# Shaping a helical minibinder against FliE

The starting design is an 88-residue minibinder with two helices, modelled against FliE, a flagellar hook-basal body complex protein from Proteinivoraceae.

Target sequence: MIERIGANLNLTQRQGTTTNNKGFGYYLQNALKEVNRLEKEADNLTKKLAAGENVDLHDVMIATEKANIALQLTVQVRNKAVEAYNEIMRMQV

Starting binder sequence: MSKKIKKPIRAILIGLDDDIIQVAEKIVKIFDRLAKKIAELIKELPEEEKERLLPKLEIVRKAKKQAVDSYRSSKEILKKAKEEAKND

A model of the two together, with the target as the first chain:
Amino acid sequence: MIERIGANLNLTQRQGTTTNNKGFGYYLQNALKEVNRLEKEADNLTKKLAAGENVDLHDVMIATEKANIALQLTVQVRNKAVEAYNEIMRMQV
Amino acid sequence: MSKKIKKPIRAILIGLDDDIIQVAEKIVKIFDRLAKKIAELIKELPEEEKERLLPKLEIVRKAKKQAVDSYRSSKEILKKAKEEAKND
């Protein structure tokens, strides 16, 4: 581990307006990780319900909708990123 | 520059789009399983008690349809993005 870690910290510290210091891909990847986590939770609950285990149907429906909403938000963020990228490219000659 | 544009953001988005499609497919399957189980539970209930579950089944079926539409739309978007990358 050498000076390169310090250089990355300097870039983060330079602005002070960015607390997480990574680019757009980092935030989108984190959002997708959350979707995967919520999907696995909903998958587990729906399988328990189907197997006749004692789970509340209301909780299963909520978990499934959470995963779906998180996915829809992630897709909207991706679409906005594509729109912004295309706008920047359109401004170049 | 107009002749060939470096598109590192596009490449990142194409990689993430494949992951999005995979989780969207899993969510469709989850809704499908849930709808089928609710339908089974309704068959086991007396007629007067079906009122409790029928609205829940309708909600899940509508959500499944929305998830299928989102999955198909995401696949079409990825197909177009890959074709555009080939033309670079």
């Amino acid at each position: 581990m050498i000076e390169r870690i310090g250089a990355n910290l300097n870039l983060t510290q330079r602005q002070g307006t960015t607390t997480n210091n990574k680019g757009f891909g980092y935030y989108l990847q984190n959002a997708l990780k959350e979707v995967n986590r919520l999907e696995k939770e909903a998958d587990n609950l729906t399988k328990k319900l189907a197997a006749g285990e004692n789970v509340d149907l209301h909780d299963v429906m909520i978990a499934t909708e959470k995963a779906n909403i998180a996915l829809q938000l992630t897709v909207q963020v991706r679409n906005k990123a594509v729109e912004a990228y295309n706008e920047i490219m359109r401004m170049q000659v | 520059m107009s002749k060939k544009i470096k598109k590192p953001i596009r490449a990142i988005l194409i990689g993430l789009d494949d992951d999005i499609i995979q989780v969207a497919e899993k969510i469709v399957k989850i809704f499908d399983r849930l709808a089928k189980k609710i339908a089974e539970l309704i068959k086991e209930l007396p007629e007067e008690e079906k009122e409790r579950l029928l609205p829940k089944l309708e909600i899940v079926r509508k959500a499944k349809k929305q998830a299928v539409d989102s999955y198909r739309s995401s696949k079409e978007i990825l197909k177009k993005a890959k074709e555009e990358a080939k033309n670079d």

The binder's first helix lies along the target's helices and supplies most of the contacts, running from target Tyr85 at one end to target Leu49 and Ala50 at the other. The second helix adds contacts with target Leu57, Met61 and Arg78. All structures and binding outcomes here are computational estimates, and none has been measured.

Each candidate carries one replacement and is compared with the reference, the best design so far, which at first is the starting design.

## The ends of the first helix and the middle of the second

Binder Leu34, late in the first helix, rests against target Val60 and Met61. What happens with L34Y?

Prediction: The replacement is strongly disfavored by the calculation. Tyrosine keeps target Val60, leaves Met61 and reaches Ala42, Leu45 and Ala63, while binder Ile30 loses target Thr64. The large ring, with its polar hydroxyl, probably cannot settle where leucine fits. Leu34 stays.

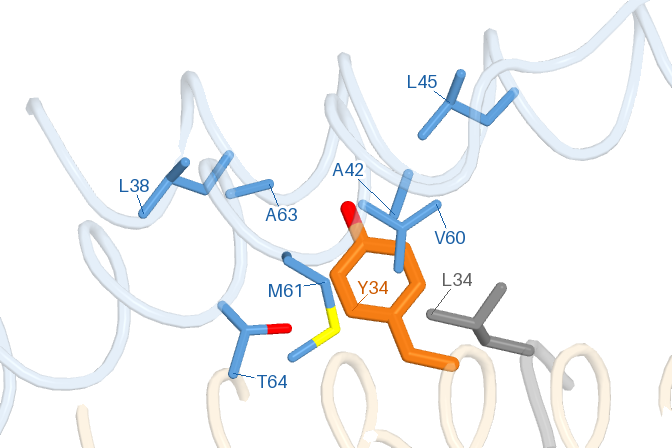
L34Y near target Ala42, Leu45, Val60, Met61 and Ala63, with the old side chain gray, the new one orange and target residues blue. Each close-up shows one of several predicted models, with close polar atoms joined by dashes; the text goes by what most predictions agree on, which may be fewer bonds.

Binder Arg33, next door, forms a salt bridge with target Asp43 and a hydrogen bond to Thr46, and lies against the like-charged Lys47. How does R33G fare?

Prediction: It is computed to be highly unfavorable, and Arg33 is kept. Glycine makes no lasting contact with the target. Any relief from the repulsion of target Lys47 seems outweighed by the lost polar bonds, and glycine also tends to destabilize a helix.

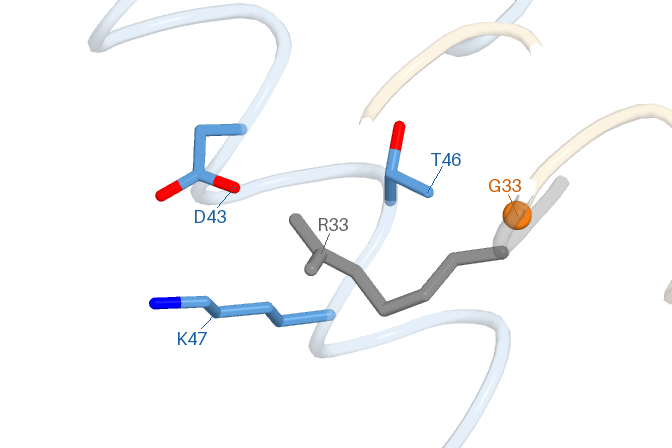
R33G beside target Asp43, Thr46 and Lys47.

Binder Lys7, early in the first helix, has no persistent partner on the target. What does K7L do?

Prediction: The calculation finds essentially no difference, so the reference stands. Leucine has no regular partner either, and a hydrophobic side chain presumably offers little without a surface to cover.

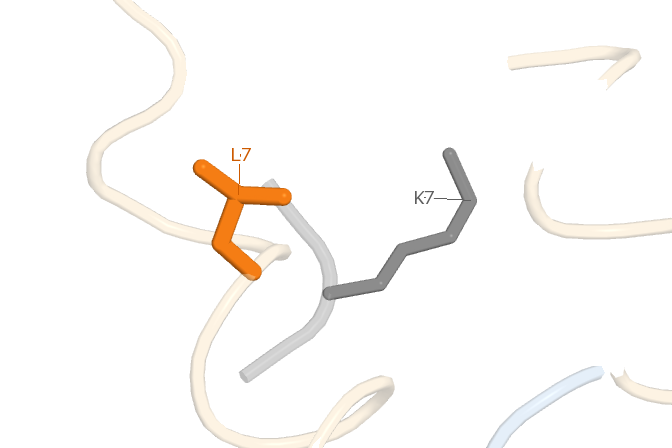
K7L, with the old binder overlaid on the new pose and no target residue near enough to draw.

Binder Ala67, in the second helix, only grazes target Asn68. How is A67F judged?

Prediction: The calculation strongly disfavors it, and Ala67 remains. Phenylalanine touches target Asn68 and Leu71, but binder Ile27 loses its own contact with Asn68. The ring likely crowds a space that the first helix already uses.

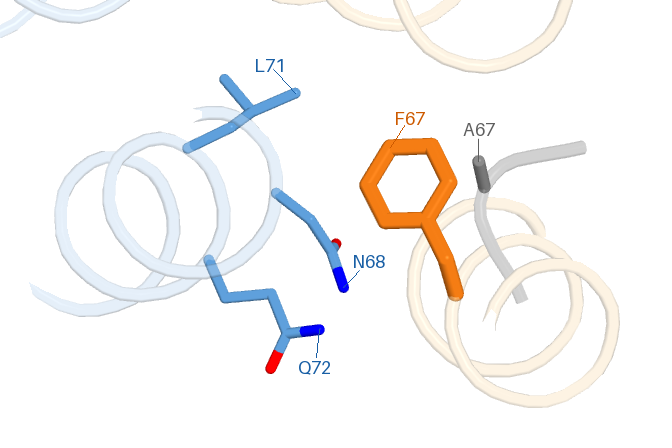
A67F beside target Asn68, Leu71 and Gln72.

## The first helix from its center to the N-terminus

Binder Ile27, midway along the first helix, touches target Glu39, Ala67, Asn68 and Leu71. What follows from I27T?

Prediction: This candidate is favored by the calculation and becomes the reference. Threonine hydrogen-bonds to target Glu39 and stays against Leu71. Its hydroxyl can serve a carboxylate while its methyl group meets a hydrophobic neighbor, which plausibly suits this mixed surface. Contacts shift elsewhere too: binder Ile5 and Ile9 gain target Ile88, while binder Ile20, Ile30 and Leu34 each lose a partner.

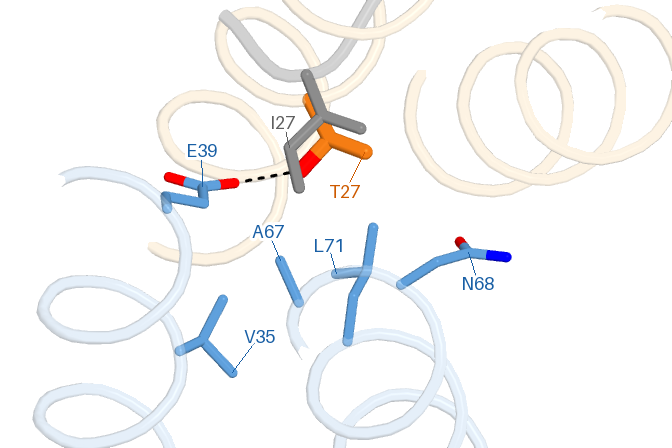
I27T among target Val35, Glu39, Ala67, Asn68 and Leu71.

In the Thr27 reference, binder Ile9 lies against target Tyr85 and Ile88 near the start of the first helix. What is the effect of I9F?

Prediction: The result is computed to be about neutral, and Ile9 is retained. Phenylalanine holds on to target Tyr85 and exchanges Ile88 for Ala81, while a few nearby contacts drop away. This patch appears to accept either hydrophobic shape.

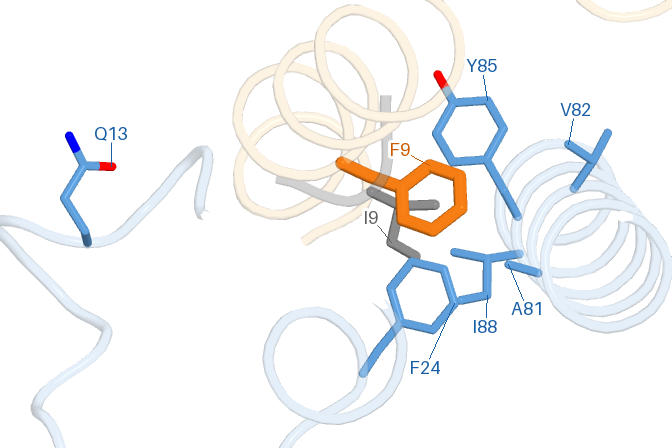
I9F with target Phe24, Ala81, Val82, Tyr85 and Ile88.

Binder Met1 sits in the loop at the N-terminus, without a consistent target contact. How does M1P compare?

Prediction: The calculation has no real preference, and the reference is unchanged. Proline also stays off the target, and its rigid backbone is probably harmless ahead of the helix.

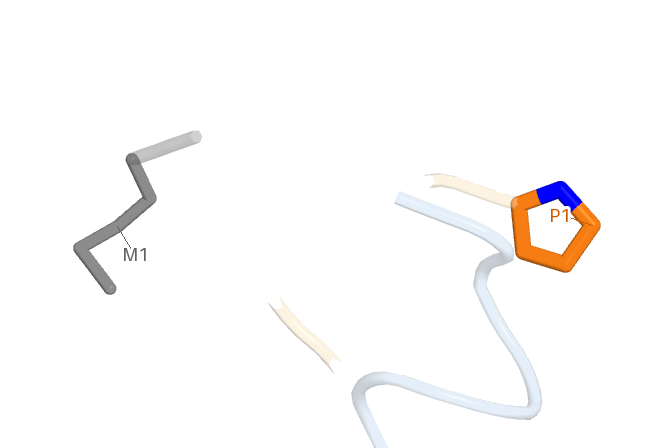
M1P, with the old binder superimposed on the new pose and no target residue within drawing range.

Binder Ala24, in the first helix, lightly brushes target Glu39 and Leu71. What comes of A24L?

Prediction: It is computed to be unfavorable, so Ala24 stays. Leucine makes firmer contact with target Leu71, but binder Ile5 and Ile9 lose target Ile88, and binder Leu13 loses target Ala81. Extra bulk in the middle may shift the helix enough to loosen its N-terminal end.

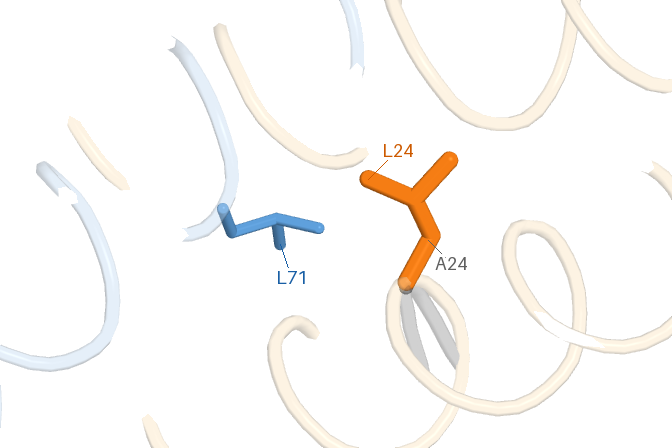
A24L next to target Leu71.

Binder Asp17, also in the first helix, lies against target Arg78 and forms a salt bridge with it. Where does D17F leave the design?

Prediction: This candidate is heavily disfavored by the calculation and is set aside. Phenylalanine touches target Arg78 and Val82, but the salt bridge is gone, and binder Leu13 and Leu16 lose target Val82 and Arg78, respectively. The ring seems to displace its neighbors while depriving the arginine of a countercharge.

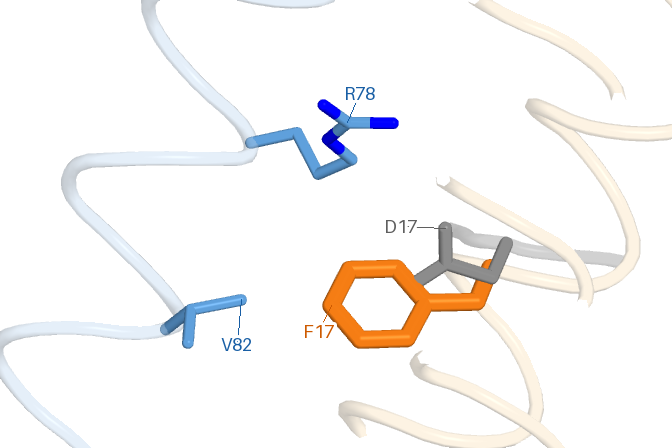
D17F beside target Arg78 and Val82.

## Along the target's helices

Binder Glu84, late in the second helix, rests on target Tyr85 and hydrogen-bonds to it. What does E84D change?

Prediction: The computed outcome hardly moves, and Glu84 is kept. Aspartate preserves the hydrogen bond, though it no longer lies against the tyrosine. Either acidic side chain appears adequate here.

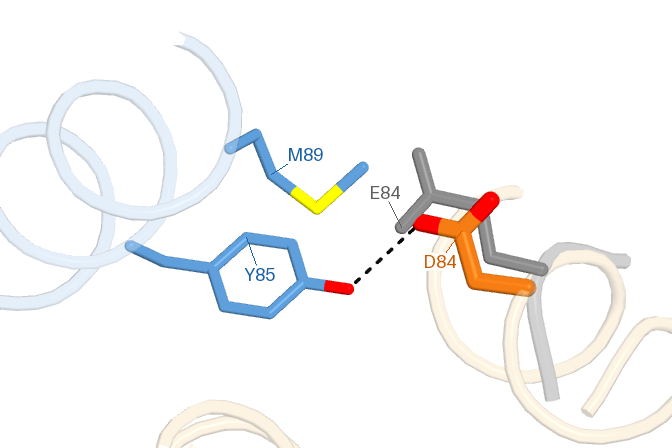
E84D near target Tyr85 and Met89.

In the reference, binder Ile20 of the first helix touches target Thr74 and Arg78. How does I20M turn out?

Prediction: The replacement is computed to be very unfavorable, so Ile20 remains. Methionine keeps target Arg78 and trades Thr74 for Leu32 and Val75. As with A24L, the binder's N-terminal end lets go of target Ile88 and Ala81. A longer, more flexible side chain may seat the helix differently, although the contacts do not fully explain so large a penalty.

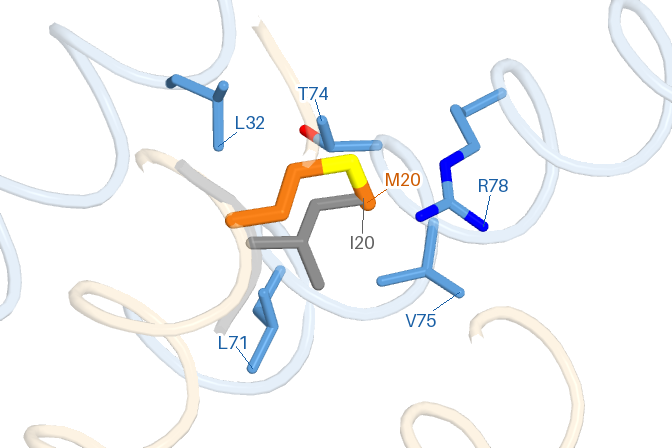
I20M among target Leu32, Leu71, Thr74, Val75 and Arg78.

Binder Lys37, toward the end of the first helix, lies across target Leu49 and Ala50. What is the verdict on K37R?

Prediction: It is neither favored nor disfavored, and Lys37 stays. Arginine keeps both contacts and adds a hydrogen bond to the backbone of target Leu49. At the rim of the interface, that bond may be worth little more than one to water.

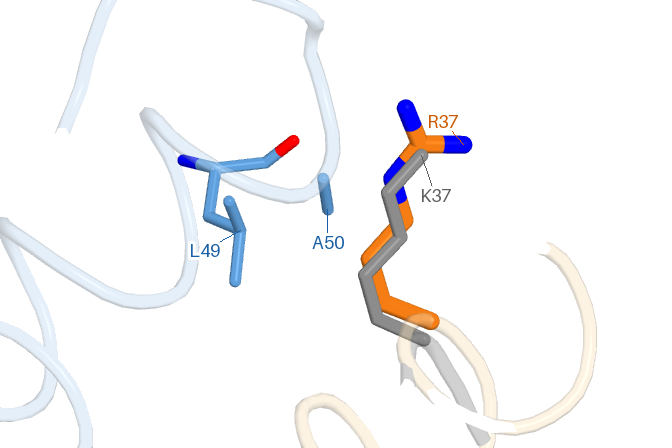
K37R beside target Leu49 and Ala50.

Binder Ile30, one helical turn beyond Thr27, contacts target Glu39, Ala42, Asp43 and Thr46. What results from I30T?

Prediction: The change is computed to be favorable, and this candidate, carrying Thr27 and Thr30, becomes the reference. Thr30 hydrogen-bonds to target Glu39 and Asp43 and sits against Ala42, while binder Thr27 gives up its own bond to Glu39. In the second helix, binder Ile59 and Ala63 gain target Glu65 and Asn68, respectively. A small hydroxyl-bearing side chain likely suits two carboxylates better than a purely hydrocarbon one.

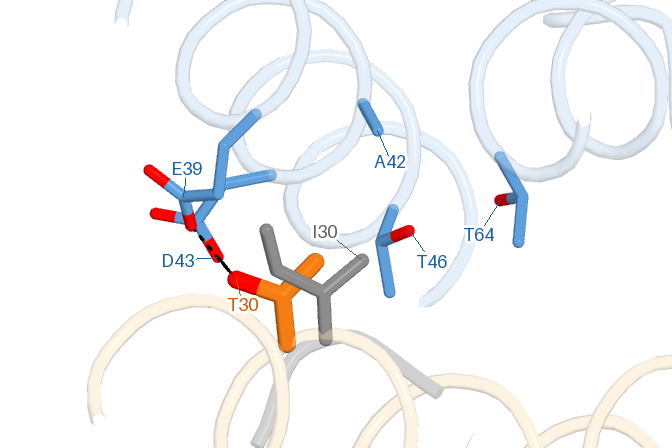
I30T among target Glu39, Ala42, Asp43, Thr46 and Thr64.

## The second helix and the edges of the interface

Binder Lys50, early in the second helix, makes no sustained contact with the target. How does K50R fare?

Prediction: The calculation puts it about level with the reference, which is retained. Arginine keeps the positive charge and likewise finds no partner, so the interface probably registers little.

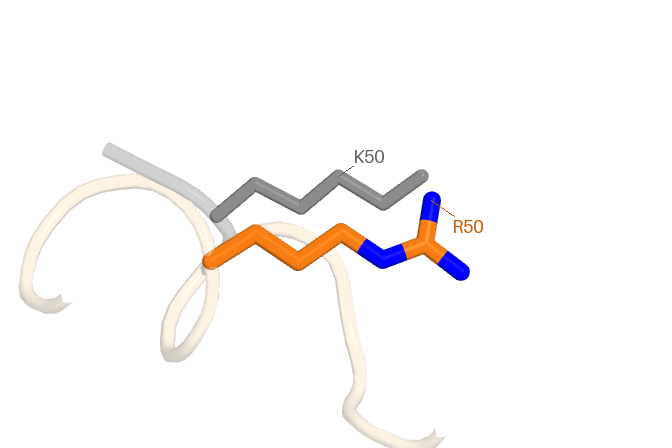
K50R, with no target residue close enough to be drawn.

Binder Lys80, much farther along that helix, also lacks a regular target partner. What happens with K80M?

Prediction: It is computed to be roughly neutral and is not carried forward. Methionine reaches target Tyr85, but several binder side chains already touch that ring, so another may add little.

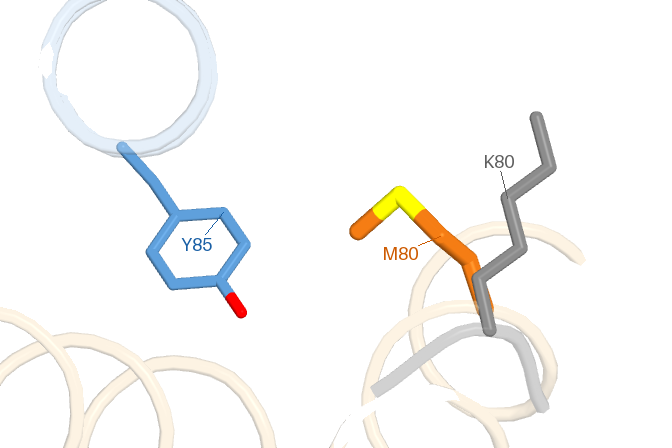
K80M next to target Tyr85.

Binder Lys56, in the second helix, leans on target Leu57 and Met61. What is the effect of K56D?

Prediction: No appreciable change emerges from the calculation, and Lys56 is kept. The shorter aspartate retains target Met61 and loses Leu57. Neither the charge nor the reach of this side chain seems decisive.

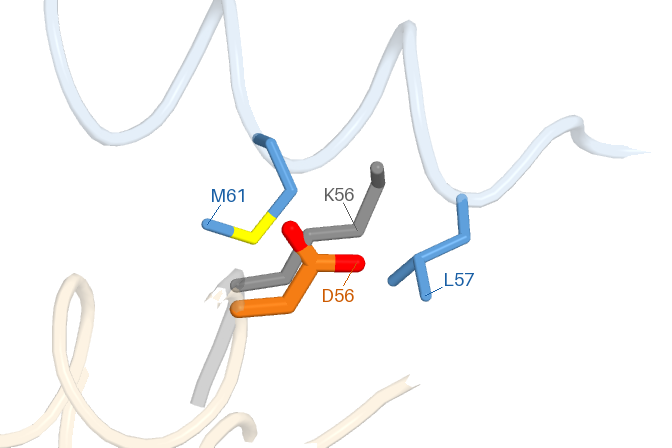
K56D near target Leu57 and Met61.

Binder Asp19, in the first helix, only skims target Gln29 and Leu32 in the reference. How does D19Q compare?

Prediction: The two designs are computed to be about equal, so Asp19 stays. Glutamine hydrogen-bonds to target Gln29 and settles against Leu32. These contacts may be too exposed to repay the cost of fixing a flexible side chain in place.

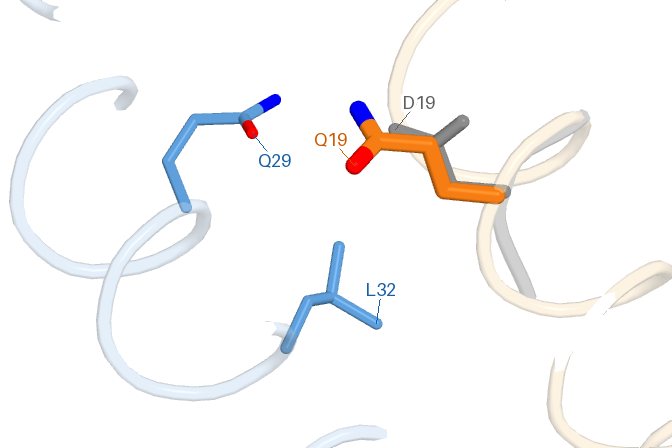
D19Q beside target Gln29 and Leu32.

## The complex as a whole

The best design overall carries I27T and I30T. The calculation favors it over the starting design and models its interface with confidence.

Final binder sequence: MSKKIKKPIRAILIGLDDDIIQVAEKTVKTFDRLAKKIAELIKELPEEEKERLLPKLEIVRKAKKQAVDSYRSSKEILKKAKEEAKND

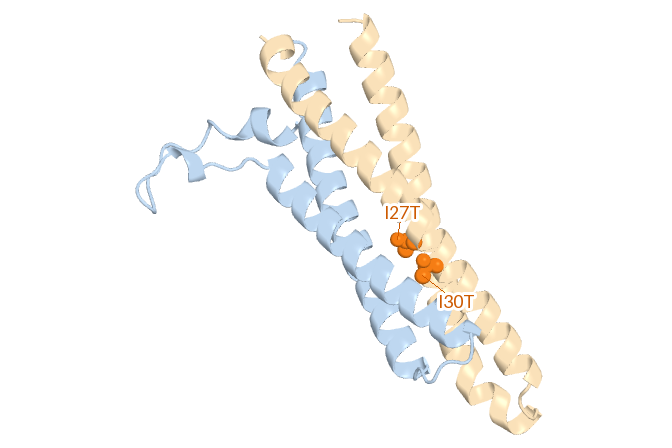
The whole final complex, with the target pale blue, the binder pale orange and the side chains changed by I27T and I30T as orange spheres.

## What FliE wants from a binder

The predictions favor small, polar side chains facing the acidic patch at target Glu39 and Asp43. Threonine is preferred to isoleucine at binder positions 27 and 30, with Thr30 supplying the hydrogen bonds in the final model and Thr27 resting against target Leu71. They also favor keeping two charge pairs: binder Arg33 with target Asp43, and binder Asp17 with target Arg78.

Around these polar contacts, the modelled interface relies on hydrophobic side chains of moderate size. Binder Leu34 meets target Val60 and is preferred to tyrosine, while binder Ile20 meets target Leu32 and Arg78 and is preferred to methionine. Binder Leu13, Leu16 and Phe31 also contribute contacts, though no candidate tests them.

The predictions argue against removing either salt bridge or adding bulk at binder Ala24 and Ala67. They are largely indifferent to the replacements tried at binder positions 1, 7, 9, 19, 37, 50, 56, 80 and 84, even those that add a contact. What they favor is a first helix whose side chains match the target's local polarity and fit the space available.